The target is [ribosomal protein bS18]-alanine N-acetyltransferase from Rhodospirillales.

Target sequence: MNIVEAGLSYANVLAELHKEGFDTPWSAAAFESSLASPGIFALIAQDKKDQPSGFVLIRAVGDEAEILTILTRPAARRSGIARALMSKACAEAIERHAQKMFLEVAIDNPNACGLYLSLGFKEVGHRKGYYERPQGPRVDAVIMALDLAP

Starting minibinder sequence: MRELTPQQREDYELMKELVKAARAHGKYARFDGPSDPEFREVVSGLSPELKERLVALAERLRAQRGAPRHGADGV

Modelled complex:
Amino acid sequence: MNIVEAGLSYANVLAELHKEGFDTPWSAAAFESSLASPGIFALIAQDKKDQPSGFVLIRAVGDEAEILTILTRPAARRSGIARALMSKACAEAIERHAQKMFLEVAIDNPNACGLYLSLGFKEVGHRKGYYERPQGPRVDAVIMALDLAP
Amino acid sequence: MRELTPQQREDYELMKELVKAARAHGKYARFDGPSDPEFREVVSGLSPELKERLVALAERLRAQRGAPRHGADGV
């Protein structure tokens, strides 16, 4: 597995990956606009055949960083790709002088919550009704943070 | 360093100002929009011009929050 920075030339690849995990995926143009935005960077994981297996999109501003989205392809899940992406994202955020990494996660997503806890993230906030669902009530998000102190 | 448009450069500087202001109040710049009481506290002592620009920024960030679904990833 190889993890590299996904620059503007990766916008189409990110859009294709995004379709696998989201009901209303971003277009390639939207990813291109995001990747051009200040403080934003993306990392993409590739297998031995240079096929994309997941990515993470981060915004680092001042001494704070935020995971905007992370996705691993279904066939690549539970193989340590999300953990590797998160570890490298944190390392890059440190290079950009971030002292804390933040994310939001749905309280009904135990696999993601479990991963973030195992990486040392801790709950620091709560957003009531943050996520809409097709059926049933809205779902809360937990705000989690990880100290990136050197 | 990537070349930024004037708007992108302004937004980046505003984001840094918000992070700095929040830290001065012992907080993180993780606000739930411009109506968030903590946001209002943080910007209350700033110049009217800077406050107005930060309010607009907070509105843009809140609107962006729904575009990609956070936490829809598999692990």

None of these binders has been made or tested, so every structure and binding effect is a prediction.

## Design 1: L61M and G74N

The binder's Leu61, in helix 3, has no steady target contact, while Gly74, in its C-terminal tail, hydrogen-bonds through its backbone to target Thr72. The variant's engagement with the target likely remains steady.

Met61 grazes target Arg59. Asn74 keeps the backbone bond and adds hydrogen bonds to target Ile70 and Asn109, yet these bring no apparent benefit. The parent sequence stays.

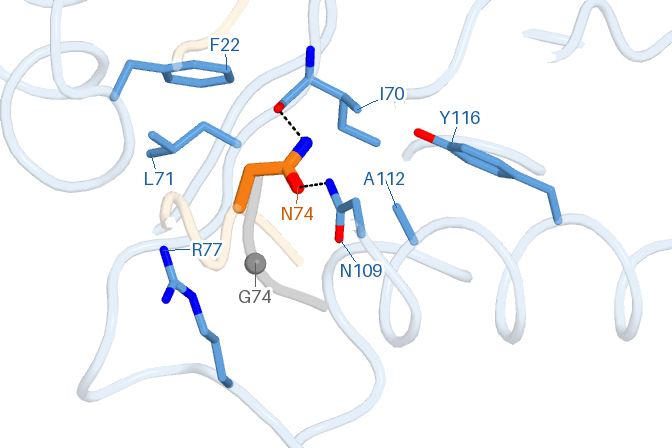
G74N near target Phe22, Ile70 and Asn109, with the old side chain gray, the new one orange and target residues blue. Each close-up shows one of several predicted models, with close polar atoms joined by dashes; the text goes by what most predictions agree on, which may be fewer bonds.

## Design 2: R23M and R30E

Binder Arg23, in helix 1, forms salt bridges with target Asp63 and Glu64. Arg30, in the following loop, pairs with target Glu64 and Glu66. These edits may render the binder less potent at binding the target than the parent sequence.

No reliable pose emerges, and the edits are dropped. Removing two positive charges and adding a negative one probably suits this acidic patch poorly.

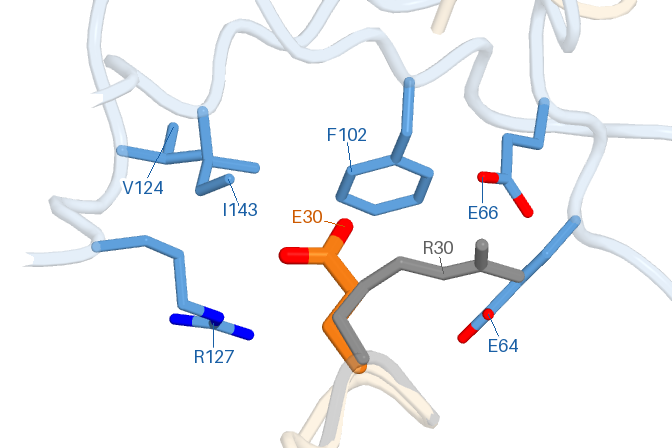
R30E laid onto the earlier pose, near target Glu64, Glu66 and Arg127.

## Design 3: A67T

Ala67, in the binder's tail, rests against target Trp26. For the A67T variant, the interface is predicted to bind about as well as before.

The pose shifts: Thr67 only brushes target Thr24 and Glu132, while binder Pro68 meets target Tyr131. One light contact seems to replace another, and the parent sequence stands.

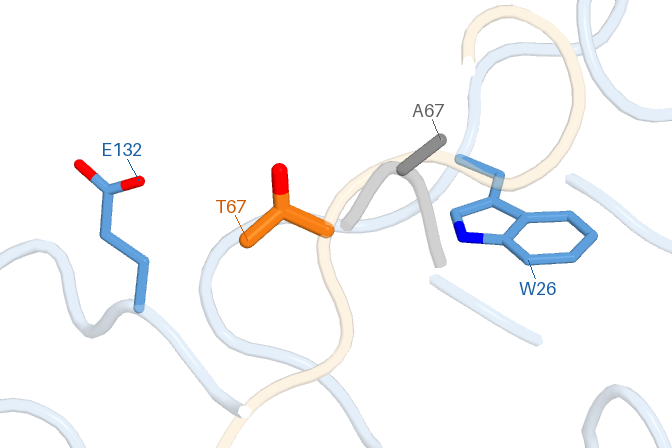
A67T with target Trp26 and Glu132.

## Design 4: H70K

The binder's tail residue His70 hydrogen-bonds to the backbone of target Leu68 and lies against Leu68 and Tyr131. The predicted verdict on H70K is an equivalent binder.

Lys70 lies against target Asp108 instead, and binder Asp73 gains a hydrogen bond to target Asn109. The tail appears to have comparable alternative arrangements. The edit is not kept.

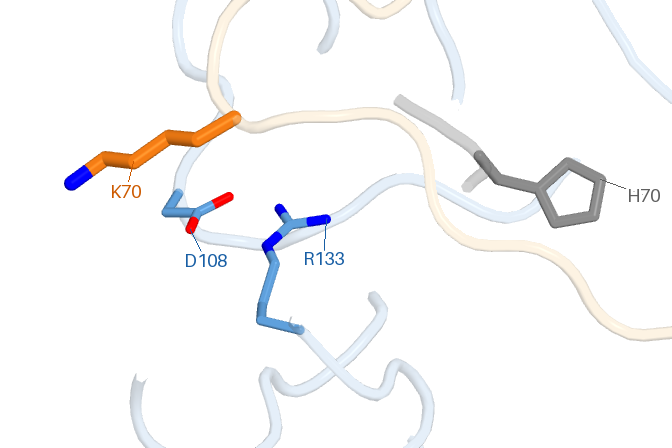
H70K near target Asp108 and Arg133, with the old binder laid onto the new pose.

## Design 5: M15E and A72R

Binder Met15, in helix 1, packs against target Arg59 and Val61, and tail residue Ala72 skims target Gly21, Phe22 and Asn109. Assuming the binder acquires both edits, the complex is expected to be about as stable as before.

Glu15 and Arg72 form salt bridges with target Arg59 and Asp23, respectively. However, binder Arg23 loses its bridge to target Glu64, and binder Gly74 its backbone bond. Gains and losses may cancel, and the parent sequence remains.

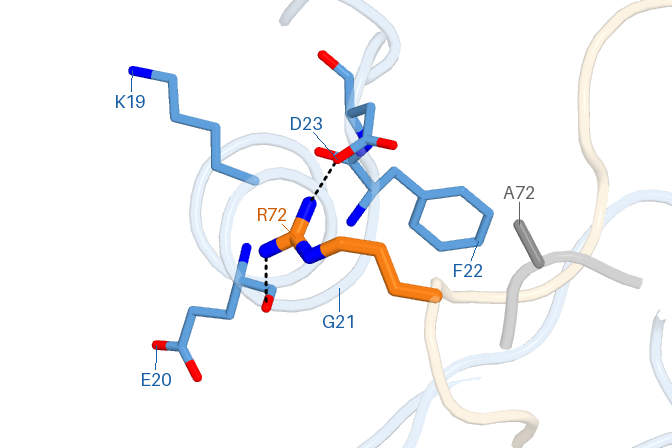
A72R near target Glu20, Gly21 and Asp23, with the old binder laid onto the new pose.

## Design 6: R30K and H70G

Binder Arg30 pairs with target Glu64 and Glu66, while His70 contacts target Leu68 and Tyr131. This variant's engagement with the target likely holds level.

Lys30 bridges to target Glu66 and Glu104, suggesting that either positive side chain can serve here. Gly70 makes only faint contacts, so the histidine seems dispensable. Neither edit is adopted.

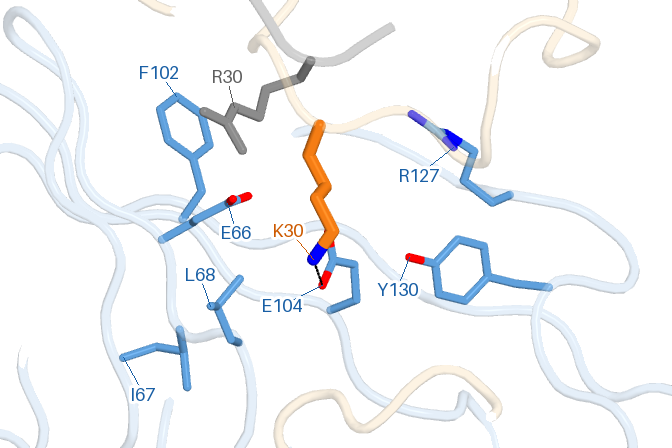
R30K among target Glu66, Phe102, Glu104 and Arg127.

## Design 7: R65Y and G71I

Arg65, in the binder's helix 3, touches target Tyr130 but sits near the like charge of target Arg127. Tail residue Gly71 grazes target Asn109 and Tyr131. The edits may leave the binder about as potent as the parent sequence.

In a shifted pose, Tyr65 hardly reaches the target, while Ile71 packs against target Phe22 and Tyr131. The contacts do not explain why this hydrophobic packing yields no gain. Both edits are set aside.

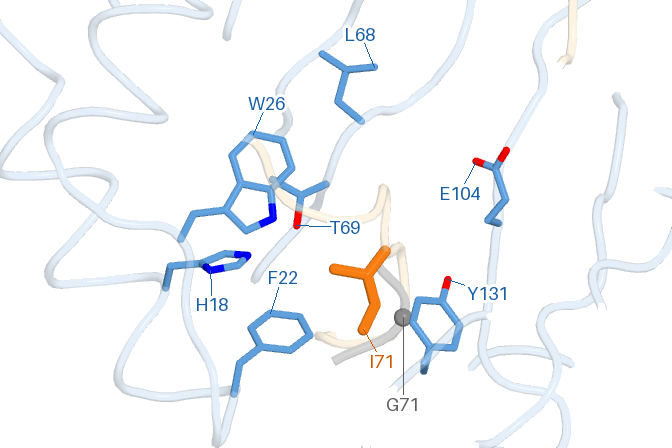
G71I with target Phe22, Leu68 and Tyr131.

## Design 8: G33R and R65I

Gly33, in the binder's loop after helix 1, has no lasting contact, and Arg65 lies by target Tyr130 and Arg127. For this variant, the interface is predicted to bind better.

The pose shifts, bringing Ile65 against target Trp26, a suitable partner for a hydrophobic side chain. Arg33 just reaches target Tyr130, and binder Tyr28 gains a hydrogen bond to target Glu104. The rearrangement may matter more than either side chain, and neither edit can be credited alone. This becomes the parent sequence.

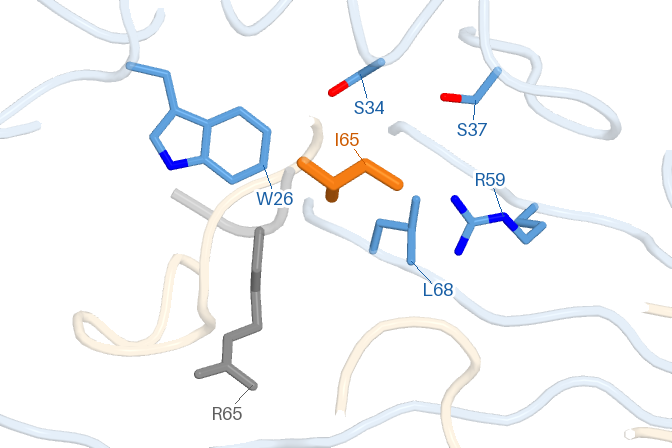
R65I near target Trp26 and Leu68, with the old binder laid onto the new pose.

## Design 9: Y28E and R33N

The binder's loop residue Tyr28 hydrogen-bonds to target Glu66 and Glu104 and packs against Phe102 and Ile143. Binder Arg33 lightly touches target Tyr130. The computed verdict is a severely impaired binder.

No dependable pose is found. Glutamate at position 28 would put a negative charge beside acidic and hydrophobic residues, a plausible cause, although R33N may contribute. Both edits are discarded.

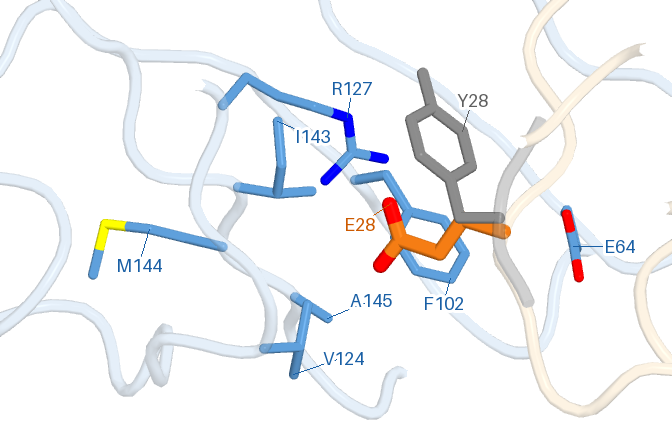
Y28E laid onto the earlier pose, near target Glu64, Phe102 and Ile143.

## Design 10: K16F

Lys16, in the binder's helix 1, lies against target Gly62. Assuming the binder acquires K16F, the complex is predicted to be less stable.

Phe16 touches the same glycine, so its contacts give no clear explanation. Lysine's charge may suit the nearby target Asp63 and Glu64. The parent sequence keeps it.

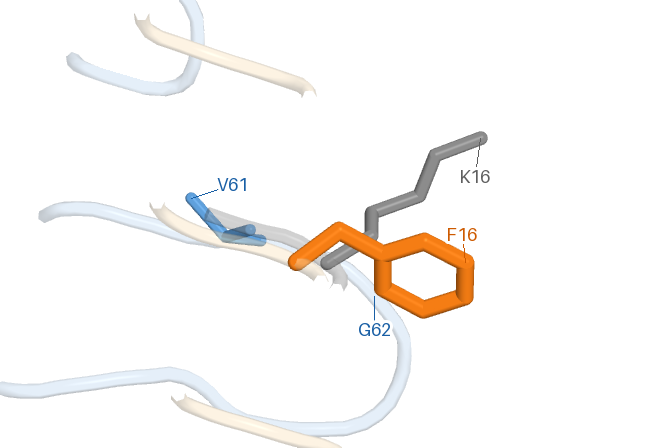
K16F beside target Val61 and Gly62.

## Design 11: Y28F

This edit removes the hydroxyl through which binder Tyr28 bonds to target Glu66 and Glu104. The Y28F variant's engagement with the target likely intensifies.

Phe28 settles against target Glu64, Lys100, Phe102 and Ala145. Binder Ala29 regains a backbone hydrogen bond to target Glu64, and binder Arg33 pairs with target Glu104. Without the hydroxyl, the ring can presumably sit more favorably on these strands. Y28F joins the parent sequence.

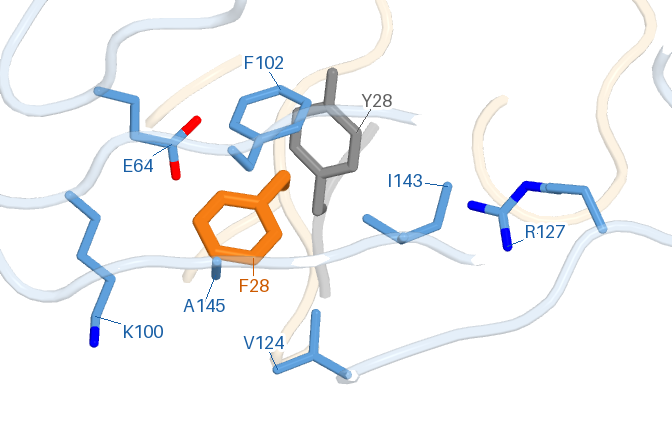
Y28F among target Glu64, Lys100, Phe102 and Ala145.

## Design 12: R23Y, A67Q and D73E

Binder Arg23 forms a salt bridge with target Asp63. In the tail, Ala67 brushes target Thr24 and Trp26, and Asp73 brushes target Phe22. Together the edits may render the binder less potent than the parent sequence.

Tyr23 holds no steady contact, while Gln67 and Glu73 remain marginal. The lost salt bridge is the likeliest cause, though it is not isolated. None is retained.

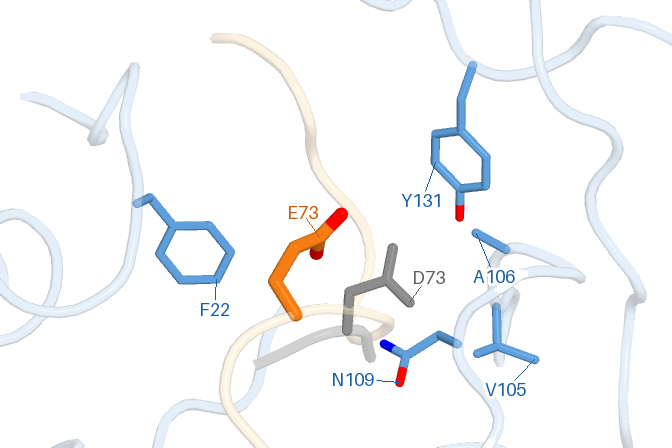
D73E near target Phe22, Ala106 and Asn109.

## Design 13: F28A and P48D

Binder Phe28 lies against target Glu64, Lys100, Phe102 and Ala145, whereas Pro48, in helix 3, has no steady contact. For this variant, the interface is predicted to bind far worse.

Ala28 reaches only target Phe102, and Asp48 stays off the interface. A methyl group probably cannot fill the ring's space, though an effect of P48D cannot be excluded. The parent sequence is unchanged.

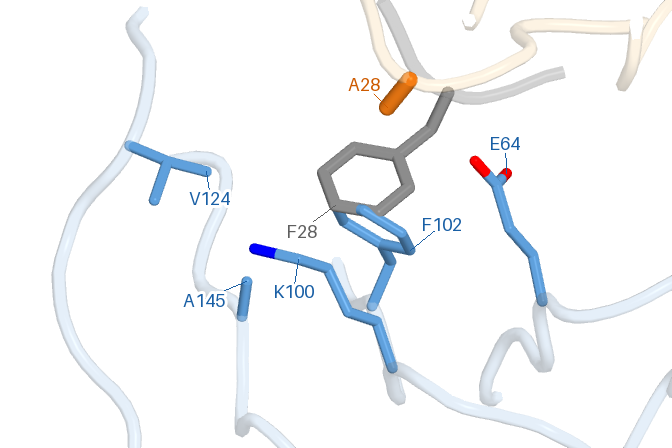
F28A with target Lys100, Phe102 and Ala145.

## Design 14: I65R and R69E

Binder Ile65 packs against target Trp26, and tail residue Arg69 pairs with target Glu66 and Glu104. The predicted verdict is a roughly equivalent binder.

Glu69 gives up those bridges and hydrogen-bonds to target Thr24. Arg65 keeps the Trp26 contact and takes over the bridge to Glu66, which may compensate. Isoleucine thus seems replaceable in this setting, but the parent sequence stays.

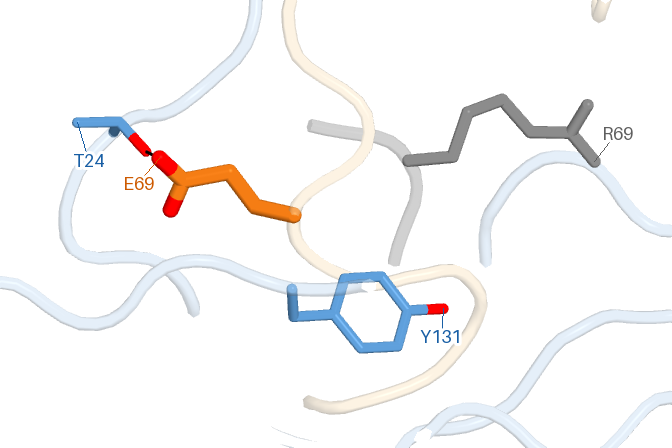
R69E near target Thr24 and Tyr131, with the old binder laid onto the new pose.

## Design 15: L4I, D11S and F28V

Near the binder's N-terminus, Leu4 touches target Pro38. Asp11, in helix 1, has no steady contact, and Phe28 occupies its site by target Phe102. With all three edits, the complex is expected to be far less stable.

Ile4 and Ser11 behave like their predecessors, but Val28 retains only Phe102, and binder Ala29 loses its backbone bond. As with alanine, this suggests that position 28 needs size as well as hydrophobicity. The edits are dropped.

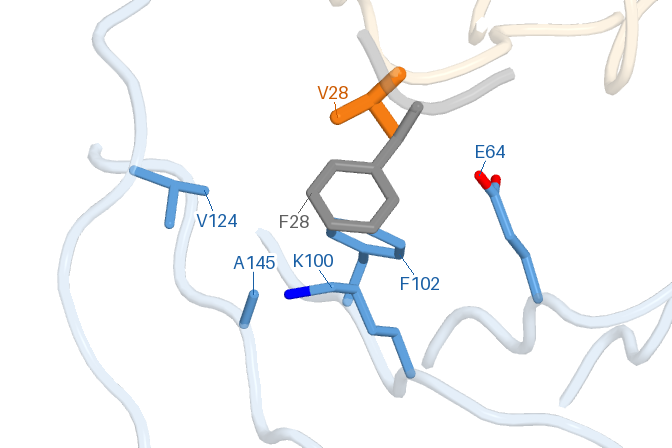
F28V with target Glu64, Phe102 and Ala145.

## Design 16: K16E and I65M

Binder Lys16 grazes target Val61, and Ile65 rests on target Trp26. The variant's engagement with the target likely fades.

Met65 keeps Trp26 and adds target Leu68, while Glu16 remains peripheral. Binder Phe28, however, loses contact with target Glu64, Lys100 and Ala145. A negative charge near the target's acidic patch might disturb the ring's seating, but the edits are not separated. Neither carries forward.

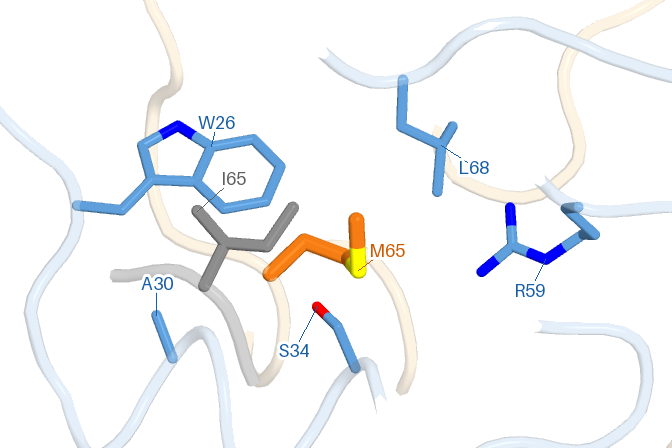
I65M near target Trp26 and Leu68.

## Design 17: R2Q, L4A and H70Q

Binder Arg2 has no steady contact, Leu4 touches target Pro38, and His70 now only skims target Phe22, Thr69 and Glu104. These edits may render the binder more potent than the parent sequence.

Gln2 makes glancing contacts, and Ala4 still touches Pro38. Gln70 packs against Phe22 and hydrogen-bonds to the backbone of target Thr24, plausibly securing the tail, although the credit belongs to the group. All three enter the parent sequence.

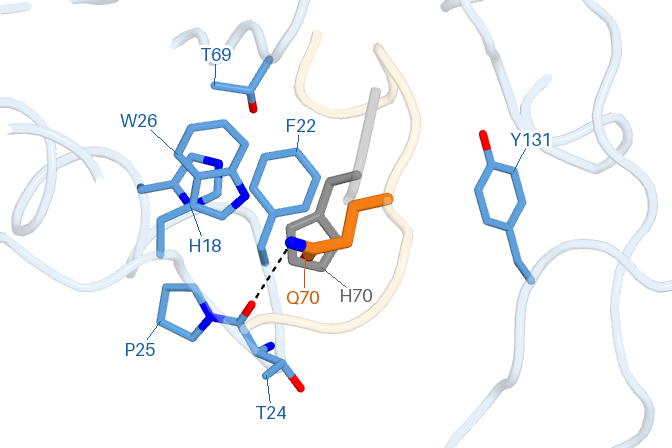
H70Q with target Phe22, Thr24 and Trp26.

## Design 18: D73S and G74A

In the binder's tail, Asp73 hydrogen-bonds to target Ala106 and Asn109, and Gly74 shares a backbone bond with target Thr72. For this variant, the interface is predicted to bind better.

Ser73 bonds to target Asn109 and Tyr116. Ala74 nestles against target Gly21, Phe22 and Leu71, with backbone bonds to Ile70, Thr72 and Arg77. Two small, uncharged side chains may let the tail lie closer. Both are carried forward.

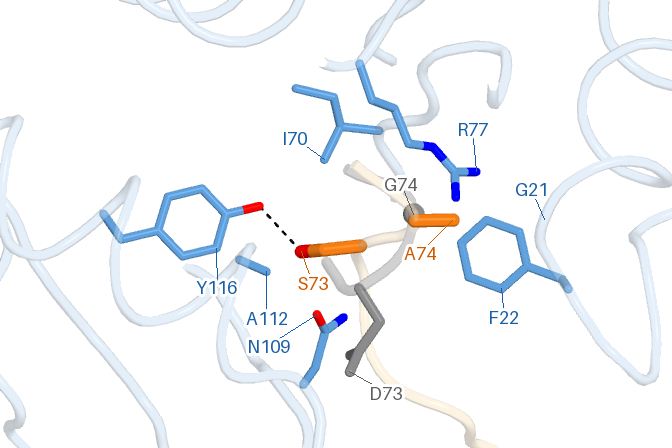
D73S and G74A among target Phe22, Ile70, Asn109 and Tyr116.

## Design 19: Y12W, D36Y and P68G

Binder Tyr12, in helix 1, packs against target Pro38 and Val61. Loop residue Asp36 bonds to target Arg127 and Tyr130, and tail residue Pro68 rests on target Thr24. The predicted verdict is a greatly impaired binder.

Trp12 and Tyr36 touch more of the target, but the Arg127 salt bridge disappears, Gly68 nearly lets go, and binder Phe28 loses target Glu64 and Lys100. Added bulk may displace the binder, and glycine may loosen its tail. The edits are rejected.

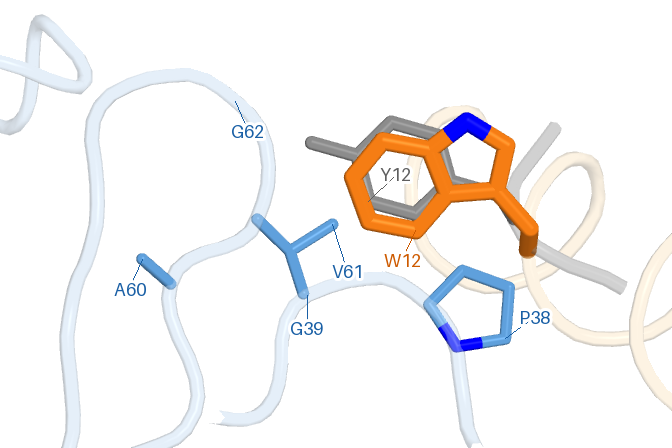
Y12W beside target Pro38, Gly39 and Val61.

## What the target wants

Design 18 is the best overall, predicted to bind far better than the starting sequence. It carries R2Q, L4A, Y28F, G33R, R65I, H70Q, D73S and G74A.

Final sequence: MQEATPQQREDYELMKELVKAARAHGKFARFDRPSDPEFREVVSGLSPELKERLVALAERLRAQIGAPRQGASAV

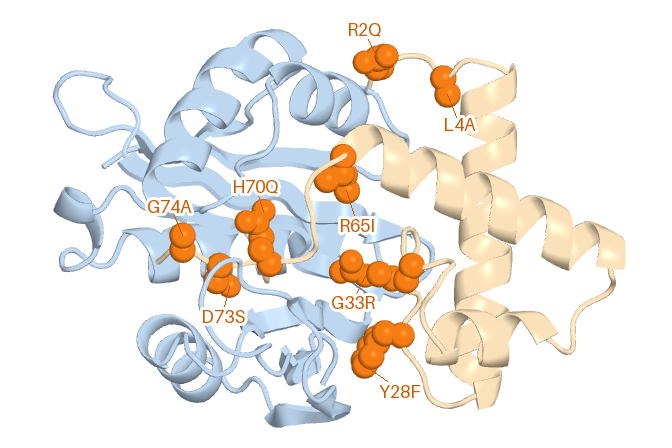
The final complex, with the target pale blue, the binder pale orange and side chains that differ from the start as orange spheres.

The predictions most clearly favor phenylalanine at binder position 28, on the target strands around Phe102. In the model, the binder's helix 1 covers target Pro38 and Val61 with Tyr12, Met15 and Val19. Complementary charges surround the ring: binder Arg23 meets target Asp63 and Glu64, binder Arg30 and Arg33 meet target Glu104, and binder Asp36 and Glu38 meet target Arg127.

Toward the tail, the predictions favor a side chain at position 65 that packs against target Trp26, and glutamine at 70. Small residues at 73 and 74 accompany close backbone bonding to the target, and binder Val75 supplies hydrophobic contact with target Ile70, Leu71, Ala82 and Ala112. Much of this support comes from combined edits.

The predictions argue against small or acidic residues at binder position 28, replacing Lys16 or Arg23, reversing the charge at 30, and adding bulk at 12 and 36 while loosening the tail. Extra contacts offer little predicted benefit when they come at the cost of the Phe28 packing or its neighboring salt bridges.